An arginine sits midway along a helix, its long, positively charged side chain reaching out from a surface rich in lysine. That arginine is where our nanobody meets its target, tubulin-specific chaperone A from Spirurina, a helper in tubulin folding; the sequence shown may be one domain of it.

Nothing here was measured at the bench: the structures are modelled, and each effect is called by how a structure prediction model rates the interface.

Target: MADAALLKEVNIKTGIVKRLVKELACYKKEAEKEESKLKSMKADPKADEYLVKKQAEVLQDTRQMIPNCTQRVVKALEDLKKVSFLELPS
Starting nanobody: QVQLVESGGGLVQPGGSLRLSCAASGFTIRIGSAGWYRQAPGKQRELVARFFEGGRPLYADSVKGRFTISGDNAKNTVYLQMNSLKPEDTAVYYCNADIYDDDGGGGEQDYWGQGTQVTVSS

Co-folded model of the target and the binder:
């Protein structure tokens, strides 16, 4: 029946959303940790400027993942909504 | 029941290499994301490396360029290749994985390994 195939598709798309949300949370947590470290380094007048620059680049790289992953969550949610509200094919 | 089995830890000299393995046991399972964390005595557990299905690997700054995380989907195994090891890499390394049913949606659960000791000393 179409109901079983529809439920499987809903389950698959729900899993995609769940996994992307976990991924986003990981990037956010890592960015918070990296920002804390950077603030600490900038507050130290003896900090090596090269190392401060490298830490800022690490933070920037991690932060760039957040909007990308957020967009992927939004698209995955849209795909899930599409399947959940569909007229069943006949 | 899913179990994570870690292997590959040990004692190594500075500059040496180790390869950690984390095998997920179970029939019809998929790894959604997996990674390695480490904890040195008296310190908090920290992320070393993590990959996400369809995403990009994330590495701690202290290991970038030296460690590489990879996976073998056929064996449900995640590897951490550790090169140019330093005394500061000494810690217990824990595997963590999000495991789900092979139909893609149901049964996802977070698992931890028991840990494997890595000691880097001259």
């Amino acid at each position: 029946m179409a109901d079983a195939a529809l439920l499987k598709e809903v389950n698959i798309k729900t899993g995609i959303v769940k996994r992307l949300v976990k991924e986003l949370a990981c990037y956010k947590k890592e960015a918070e940790k990296e920002e804390s470290k950077l603030k600490s380094m900038k507050a130290d007048p003896k900090a090596d400027e090269y190392l401060v620059k490298k830490q800022a680049e690490v933070l920037q790289d991690t932060r760039q993942m957040i909007p990308n992953c957020t967009q992927r969550v939004v698209k995955a949610l849209e795909d899930l909504k599409k399947v959940s509200f569909l007229e069943l094919p006949s | 029941q899913v179990q994570l089995v870690e292997s590959g830890g040990g004692l190594v000299q500075p500059g040496g290499s180790l390869r950690l393995s984390c095998a997920a046991s179970g029939f019809t399972i998929r790894i959604g994301s997996a990674g390695w964390y480490r904890q040195a005595p008296g310190k908090q557990r920290e992320l070393v490396a993590r990959f996400f299905e369809g995403g990009r690997p994330l590495y701690a700054d202290s290991v970038k360029g030296r460690f590489t995380i990879s996976g073998d989907n056929a064996k449900n195994t995640v590897y951490l290749q550790m090169n140019s090891l330093k005394p500061e890499d000494t810690a217990v390394y824990y595997c963590n994985a999000d495991i789900y049913d092979d139909d893609g949606g149901g049964g996802e659960q977070d698992y931890w390994g028991q840990g494997t000791q890595v000691t880097v000393s001259s």

Numbering simply runs along each chain. The arginine is the target's Arg19. In the starting model, the binder's Glu53 in CDR2 and Tyr100, Gly104 and Glu108 in CDR3 all meet it. Asp98 and Glu108 pair with the target's Lys22, while Phe52 and Leu58 of CDR2 lie against its Tyr27. Each variant below changes two residues of the running best.

Variant 1: G54Q + E108W

In CDR2, Gly54 makes a backbone hydrogen bond to the target's Arg72. In CDR3, Glu108 lies against Arg19 and forms a salt bridge with Lys22. The mutations bring in glutamine and tryptophan.

Predicted affinity decreases, and the starting design remains the running best. The model cannot place this variant with confidence, so its new contacts are unknown. A likely factor is the negative charge lost with Glu108, since tryptophan cannot pair with Lys22.

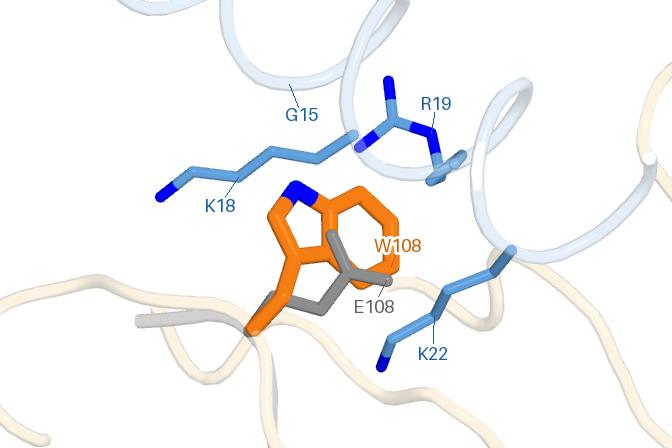
E108W, laid onto the earlier pose: old side chain gray, new one orange, and the target's Gly15, Lys18, Arg19 and Lys22 blue. These views use one predicted model apiece and draw its polar contacts as dashes; the discussion ignores those that don't recur across predictions.

Variant 2: L58D + Y100I

Leu58, in CDR2, covers part of the target's Tyr27. Tyr100, in CDR3, rests on Arg19. One becomes a short acid, the other a smaller nonpolar residue.

The calculation strongly disfavors the pair, and the starting design stays. No trustworthy pose comes back. Aspartate probably suits the spot beside Tyr27 poorly, being charged where leucine offers nonpolar surface, but Y100I may share the blame.

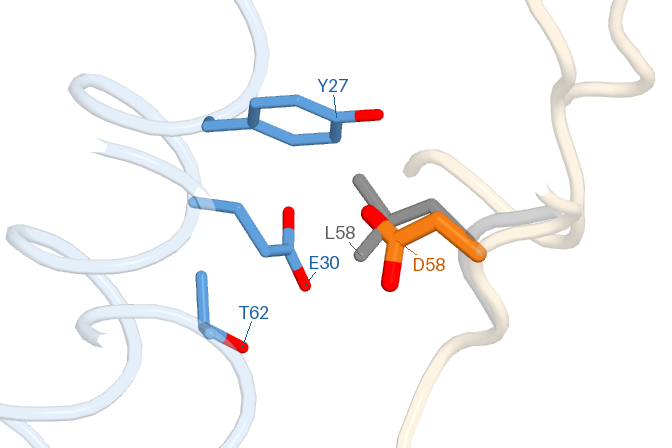
L58D, laid onto the earlier pose, with the target's Tyr27, Glu30 and Thr62.

Variant 3: F52Y + G104V

Phe52, in CDR2, sits against the target's Glu23, Cys26 and Tyr27. Gly104, in CDR3, gives a backbone hydrogen bond to Arg19. Tyrosine keeps the ring and adds a hydroxyl; valine adds a side chain where there was none.

This is a much poorer predicted binder, so nothing is carried forward. The interface is too uncertain to read. The extra hydroxyl may be unwelcome among Phe52's neighbors, though the test cannot separate it from G104V.

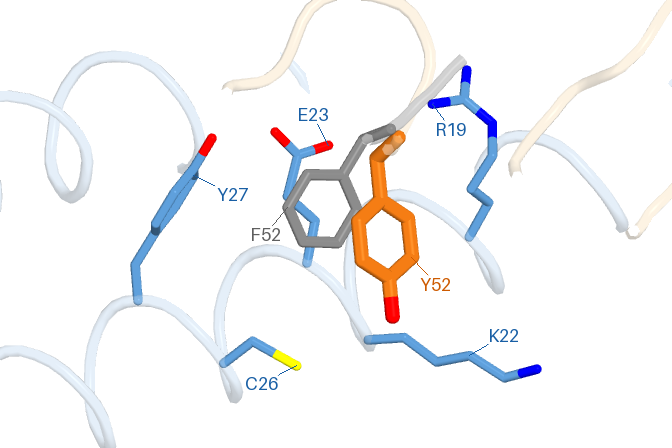
F52Y beside the target's Arg19, Lys22, Glu23, Cys26 and Tyr27.

Variant 4: E53D + D98N

Here are two acids, each with a basic partner: Glu53 in CDR2 bridges to the target's Arg19, and Asp98 in CDR3 to Lys22. E53D keeps the charge on a shorter side chain, while D98N keeps the size and drops the charge.

Predicted affinity decreases sharply; the running best is unchanged. Again the model settles on no reliable pose. Both mutations plausibly weaken charge pairing, one through reach and the other through lost charge.

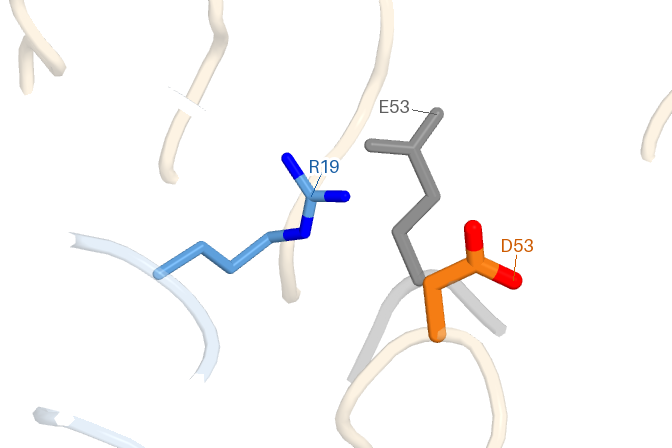
E53D and the target's Arg19.

Variant 5: F52I + Y100W

We return to Phe52, against Glu23, Cys26 and Tyr27, and to Tyr100, on Arg19. Isoleucine is nonpolar but has no ring; tryptophan is a larger aromatic.

The variant is heavily disfavored by the calculation, and the starting design holds its place. Its contacts cannot be assigned. Losing the flat aromatic face at position 52 may matter here, but the pair leaves that unproven.

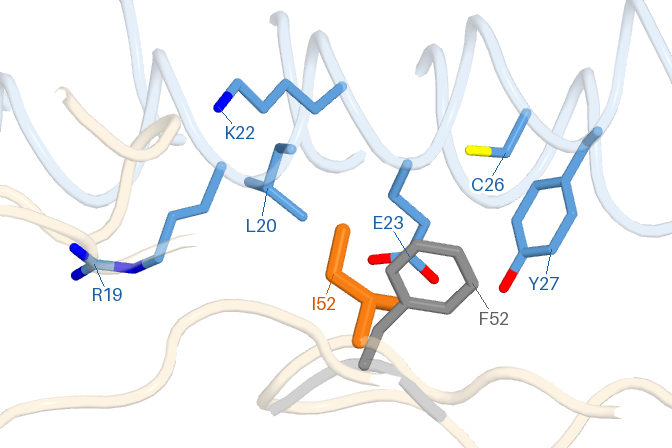
F52I, laid onto the earlier pose, with the target's Arg19, Leu20, Lys22, Glu23, Cys26 and Tyr27.

Variant 6: R50M + D98G

Arg50, in CDR2, only grazes the target's Cys26. Asp98, in CDR3, holds its salt bridge with Lys22. Methionine removes a positive charge, and glycine removes a negative one along with the whole side chain.

It is a poorer predicted binder, and the running best stays as it was. With no dependable pose, we infer only that Lys22 probably misses its acidic partner.

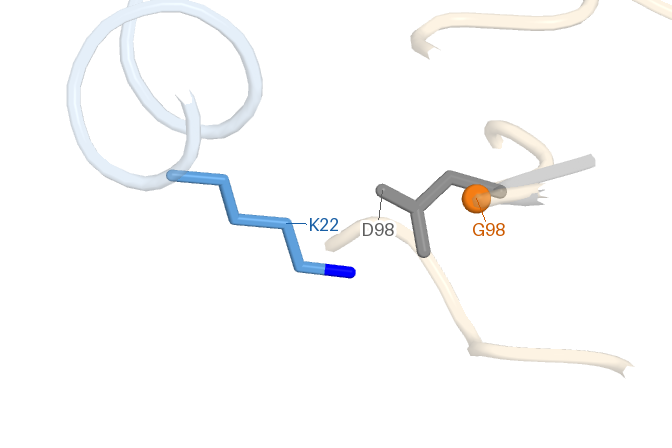
D98G, laid onto the earlier pose, with the target's Lys22.

Variant 7: E53M + L58N

Both mutations fall in CDR2. Glu53 bridges to the target's Arg19, and Leu58 lies on Tyr27. Methionine is uncharged; asparagine is polar.

Predicted affinity drops steeply, leaving the starting design in front. The new interface is unresolved. The chemistry looks swapped the wrong way at both sites: no charge for Arg19, and a polar group where Tyr27 had a nonpolar neighbor.

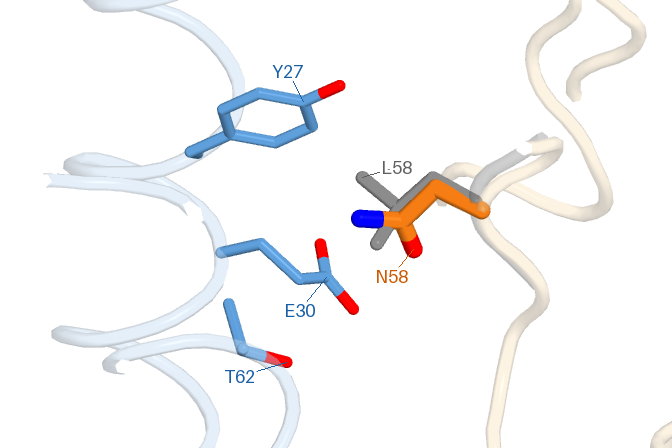
L58N, laid onto the earlier pose, with the target's Tyr27, Glu30 and Thr62.

Variant 8: Y100V + G104L

Both mutations are in CDR3, and both old residues meet the target's Arg19: Tyr100 through its side chain, Gly104 through a backbone hydrogen bond. Valine is smaller than tyrosine; leucine is much larger than glycine.

The calculation favors this variant, and both mutations go into the new running best. Val100 now just brushes Arg19, and Leu104 just reaches Asn11. The whole pose shifts: Ser33 settles against Arg19, while Glu108 gives up Lys22, Phe52 leaves Tyr27, and Gly54 loses its bond to Arg72. Arg30 and Arg50 end up near the like charges of Arg19 and Lys22. These contacts do not explain the gain.

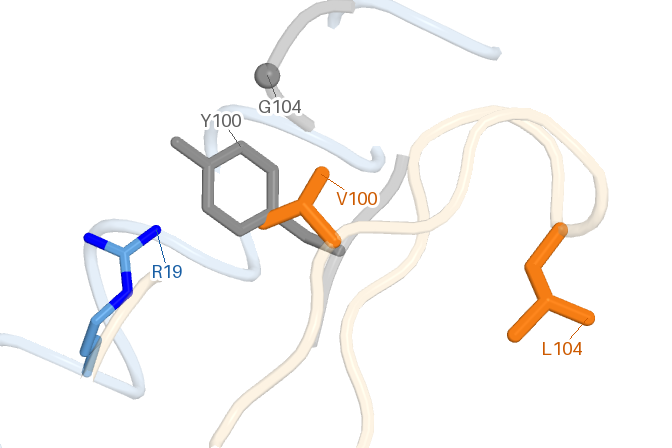
Y100V + G104L near the target's Arg19, with the old binder laid onto the new pose.

Variant 9: R56K + D110Q

In the running best, Arg56 of CDR2 is busy: a backbone hydrogen bond to the target's Tyr27, a side-chain one to Thr62, a salt bridge with the target's Asp61, and packing on Met65. Asp110, in CDR3, has slight contact with Lys22. Lysine keeps the positive charge; glutamine loses the negative one.

The result is a much poorer predicted binder, and neither mutation is kept. Lys56 retains both hydrogen bonds and touches Tyr27 and Met65, but its salt bridge is gone. Gln110 meets Lys22 as lightly as before. The lost bridge may contribute, yet the contacts hardly account for so large a drop.

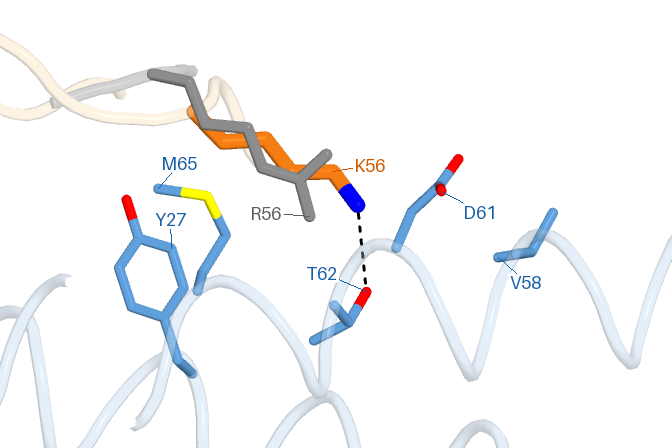
R56K with the target's Tyr27, Val58, Asp61, Thr62 and Met65.

Variant 10: D98S + L104N

Asp98 still bridges to the target's Lys22, and Leu104, new to the running best, lightly meets Asn11. Both are in CDR3, and both become small or medium polar residues without charge.

Predicted affinity falls a long way, so Asp98 and Leu104 stay. No pose is firm enough to describe. Serine cannot replace the charge facing Lys22, a probable factor, though L104N is not ruled out.

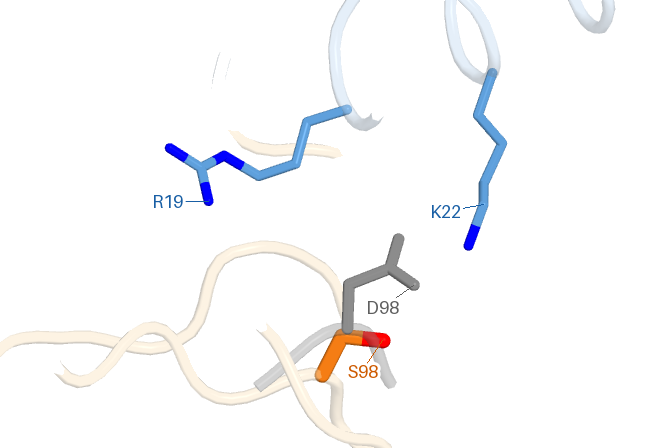
D98S with the target's Arg19 and Lys22.

Variant 11: G32T + F52L

Gly32, in CDR1, is at the edge of contact with the target's Arg19. Phe52, in CDR2, now lies against Arg19, Lys22, Glu23 and Cys26. Threonine adds a side chain; leucine stays nonpolar but gives up the ring.

The calculation rejects the pair by a wide margin, and the running best is untouched. The binding arrangement is left undetermined. The missing aromatic ring is a reasonable suspect, with G32T another.

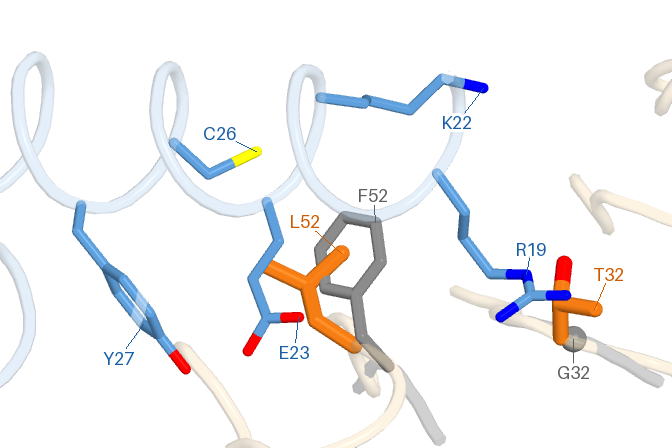
G32T + F52L, laid onto the earlier pose, with the target's Arg19, Lys22, Glu23, Cys26 and Tyr27.

Variant 12: D102F + G107I

Two CDR3 residues change near the start of the target's helix. Asp102 has a salt bridge with Lys8, and Gly107 scarcely meets Asn11. The mutations trade a charge for an aromatic ring and a bare backbone for a bulky nonpolar side chain.

This is a better predicted binder, and both mutations are carried forward. Phe102 now lies on Lys8 and Ile12, and Ile107 on Asn11. The added nonpolar contact, especially with Ile12, may outweigh the lost salt bridge, though the two mutations are not separated.

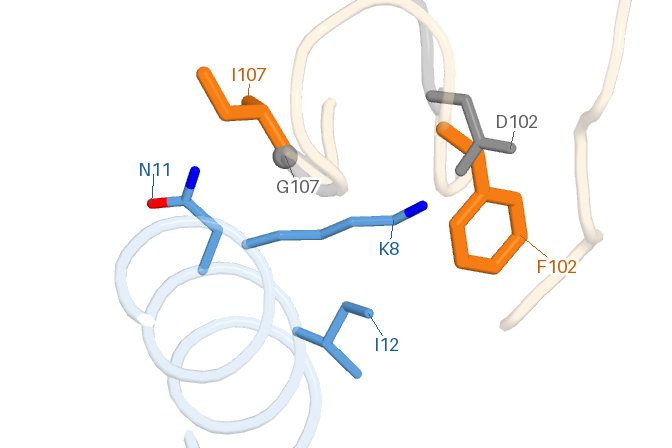
D102F + G107I with the target's Lys8, Asn11 and Ile12.

Variant 13: F52L + E53M

These neighbors in CDR2 do different jobs. Phe52 covers the target's Arg19, Lys22, Glu23 and Cys26, while Glu53 forms a salt bridge with Arg19. Both become flexible, uncharged, nonpolar residues.

Predicted affinity decreases greatly, and the running best keeps Phe52 and Glu53. The model offers no convincing placement. Ring and charge vanish together, so either loss could be responsible.

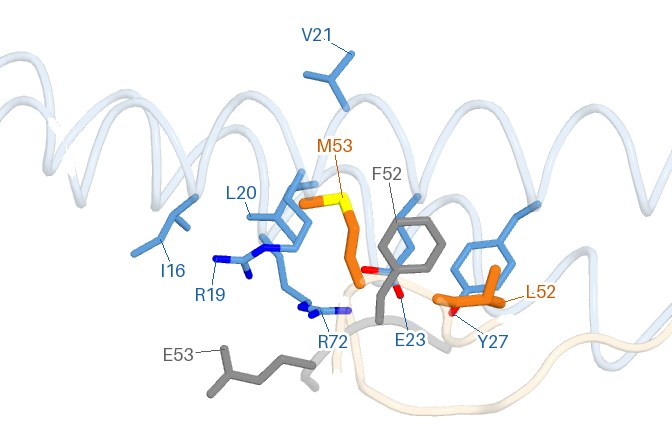
F52L + E53M, laid onto the earlier pose, with the target's Ile16, Arg19, Leu20, Val21, Glu23, Tyr27 and Arg72.

Variant 14: F52Y + G55L

Phe52 has the same neighbors as in the previous variant. Gly55, also in CDR2, comes close to the target's Glu23, Tyr27 and Arg72 with only faint contact. Tyrosine adds a hydroxyl, leucine a sizable side chain.

The pair is strongly disfavored by the calculation and is dropped. Where the loop would sit is unclear. Leucine's bulk may crowd the space glycine leaves open, but the hydroxyl at position 52 is an equal candidate.

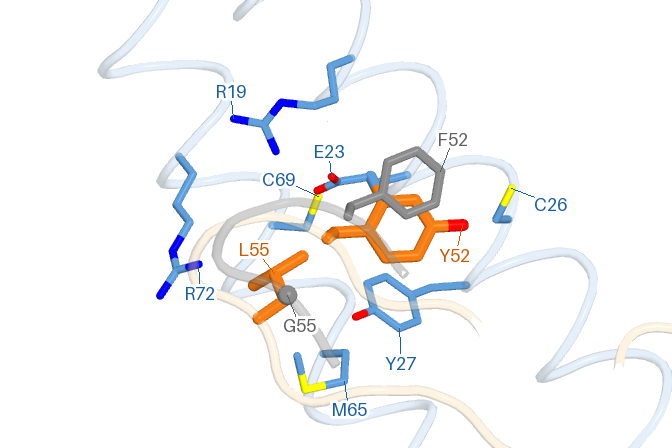
F52Y + G55L with the target's Arg19, Glu23, Cys26, Tyr27, Met65, Cys69 and Arg72.

Variant 15: I107T + E108L

Ile107, from the running best, rests on the target's Asn11. Its CDR3 neighbor Glu108 touches Gly15 and forms a salt bridge with Arg19. Threonine is smaller and more polar; leucine has no charge.

It proves a far poorer predicted binder, and Ile107 and Glu108 remain. Thr107 still lies on Asn11, and Leu108 on Gly15 and Arg19, but the salt bridge is gone. That lost charge pairing is the likeliest cause the contacts offer.

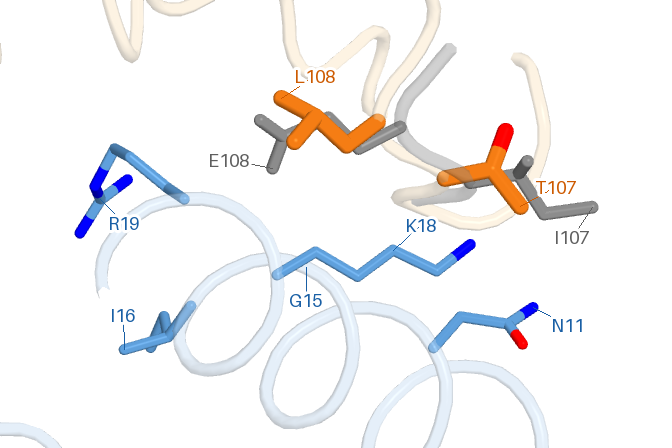
I107T + E108L with the target's Asn11, Gly15, Ile16, Lys18 and Arg19.

Variant 16: S33D + R50L

Ser33, in CDR1, sits on the target's Arg19. Arg50, in CDR2, is close to Lys22, positive against positive. One mutation adds a negative charge; the other takes a positive one away.

Predicted affinity increases, and both mutations join the running best. Asp33 remains on Arg19, and Leu50 lightly meets Cys26. Phe52 regains Tyr27 but leaves Lys22, Phe102 gains a backbone hydrogen bond to Lys8, and the binder's Lys64 loses its salt bridge with Glu34. A less positive binder surface probably suits this basic patch better.

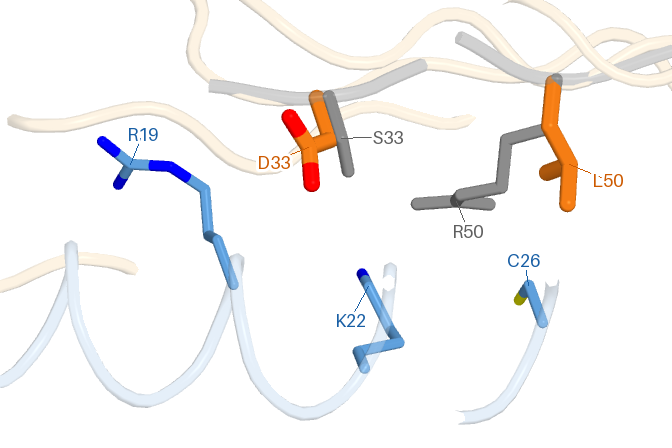
S33D + R50L with the target's Arg19, Lys22 and Cys26.

The overall best

The best design is this last running best, with S33D, R50L, Y100V, D102F, G104L and G107I. It is a far better predicted binder than the start, and its modelled interface is confident. Whether it binds in reality is unknown.

Final nanobody: QVQLVESGGGLVQPGGSLRLSCAASGFTIRIGDAGWYRQAPGKQRELVALFFEGGRPLYADSVKGRFTISGDNAKNTVYLQMNSLKPEDTAVYYCNADIVDFDLGGIEQDYWGQGTQVTVSS

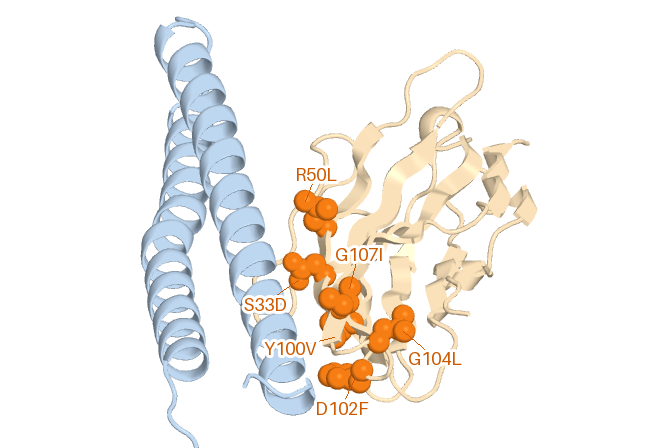
The whole final complex, target pale blue and binder pale orange, with the side chains that differ from the start as orange spheres.

What this target asks for

The predictions favor acids facing the target's basic stripe. Glu53 and Glu108 pair with Arg19, and Asp98 with Lys22. Every variant that replaces one of them loses, even E53D, which keeps the charge. Each loss comes with a second mutation, so the pattern is suggestive rather than proven. Asp33 adds another acid beside Arg19.

At position 52, keep phenylalanine, against Glu23, Cys26 and Tyr27. Leucine, isoleucine and tyrosine all appear only in losing pairs. Position 58 seems to want a nonpolar side chain by Tyr27 and Glu30; aspartate and asparagine both fall in losing pairs. Arginine at 56 is the safer choice over lysine, though the reason is unclear.

Toward the start of the helix, the predictions favor nonpolar bulk: Phe102 on Lys8 and Ile12, and Ile107 on Asn11. Val100 and Leu104 arrive together in a favored variant, but their light contacts do not say why.

Avoid stripping acids from the Arg19 and Lys22 region, and be wary of placing positive charge there. Arg30 still sits near Arg19, and the binder's Asp61 near Glu30, so like charges remain in even the best design.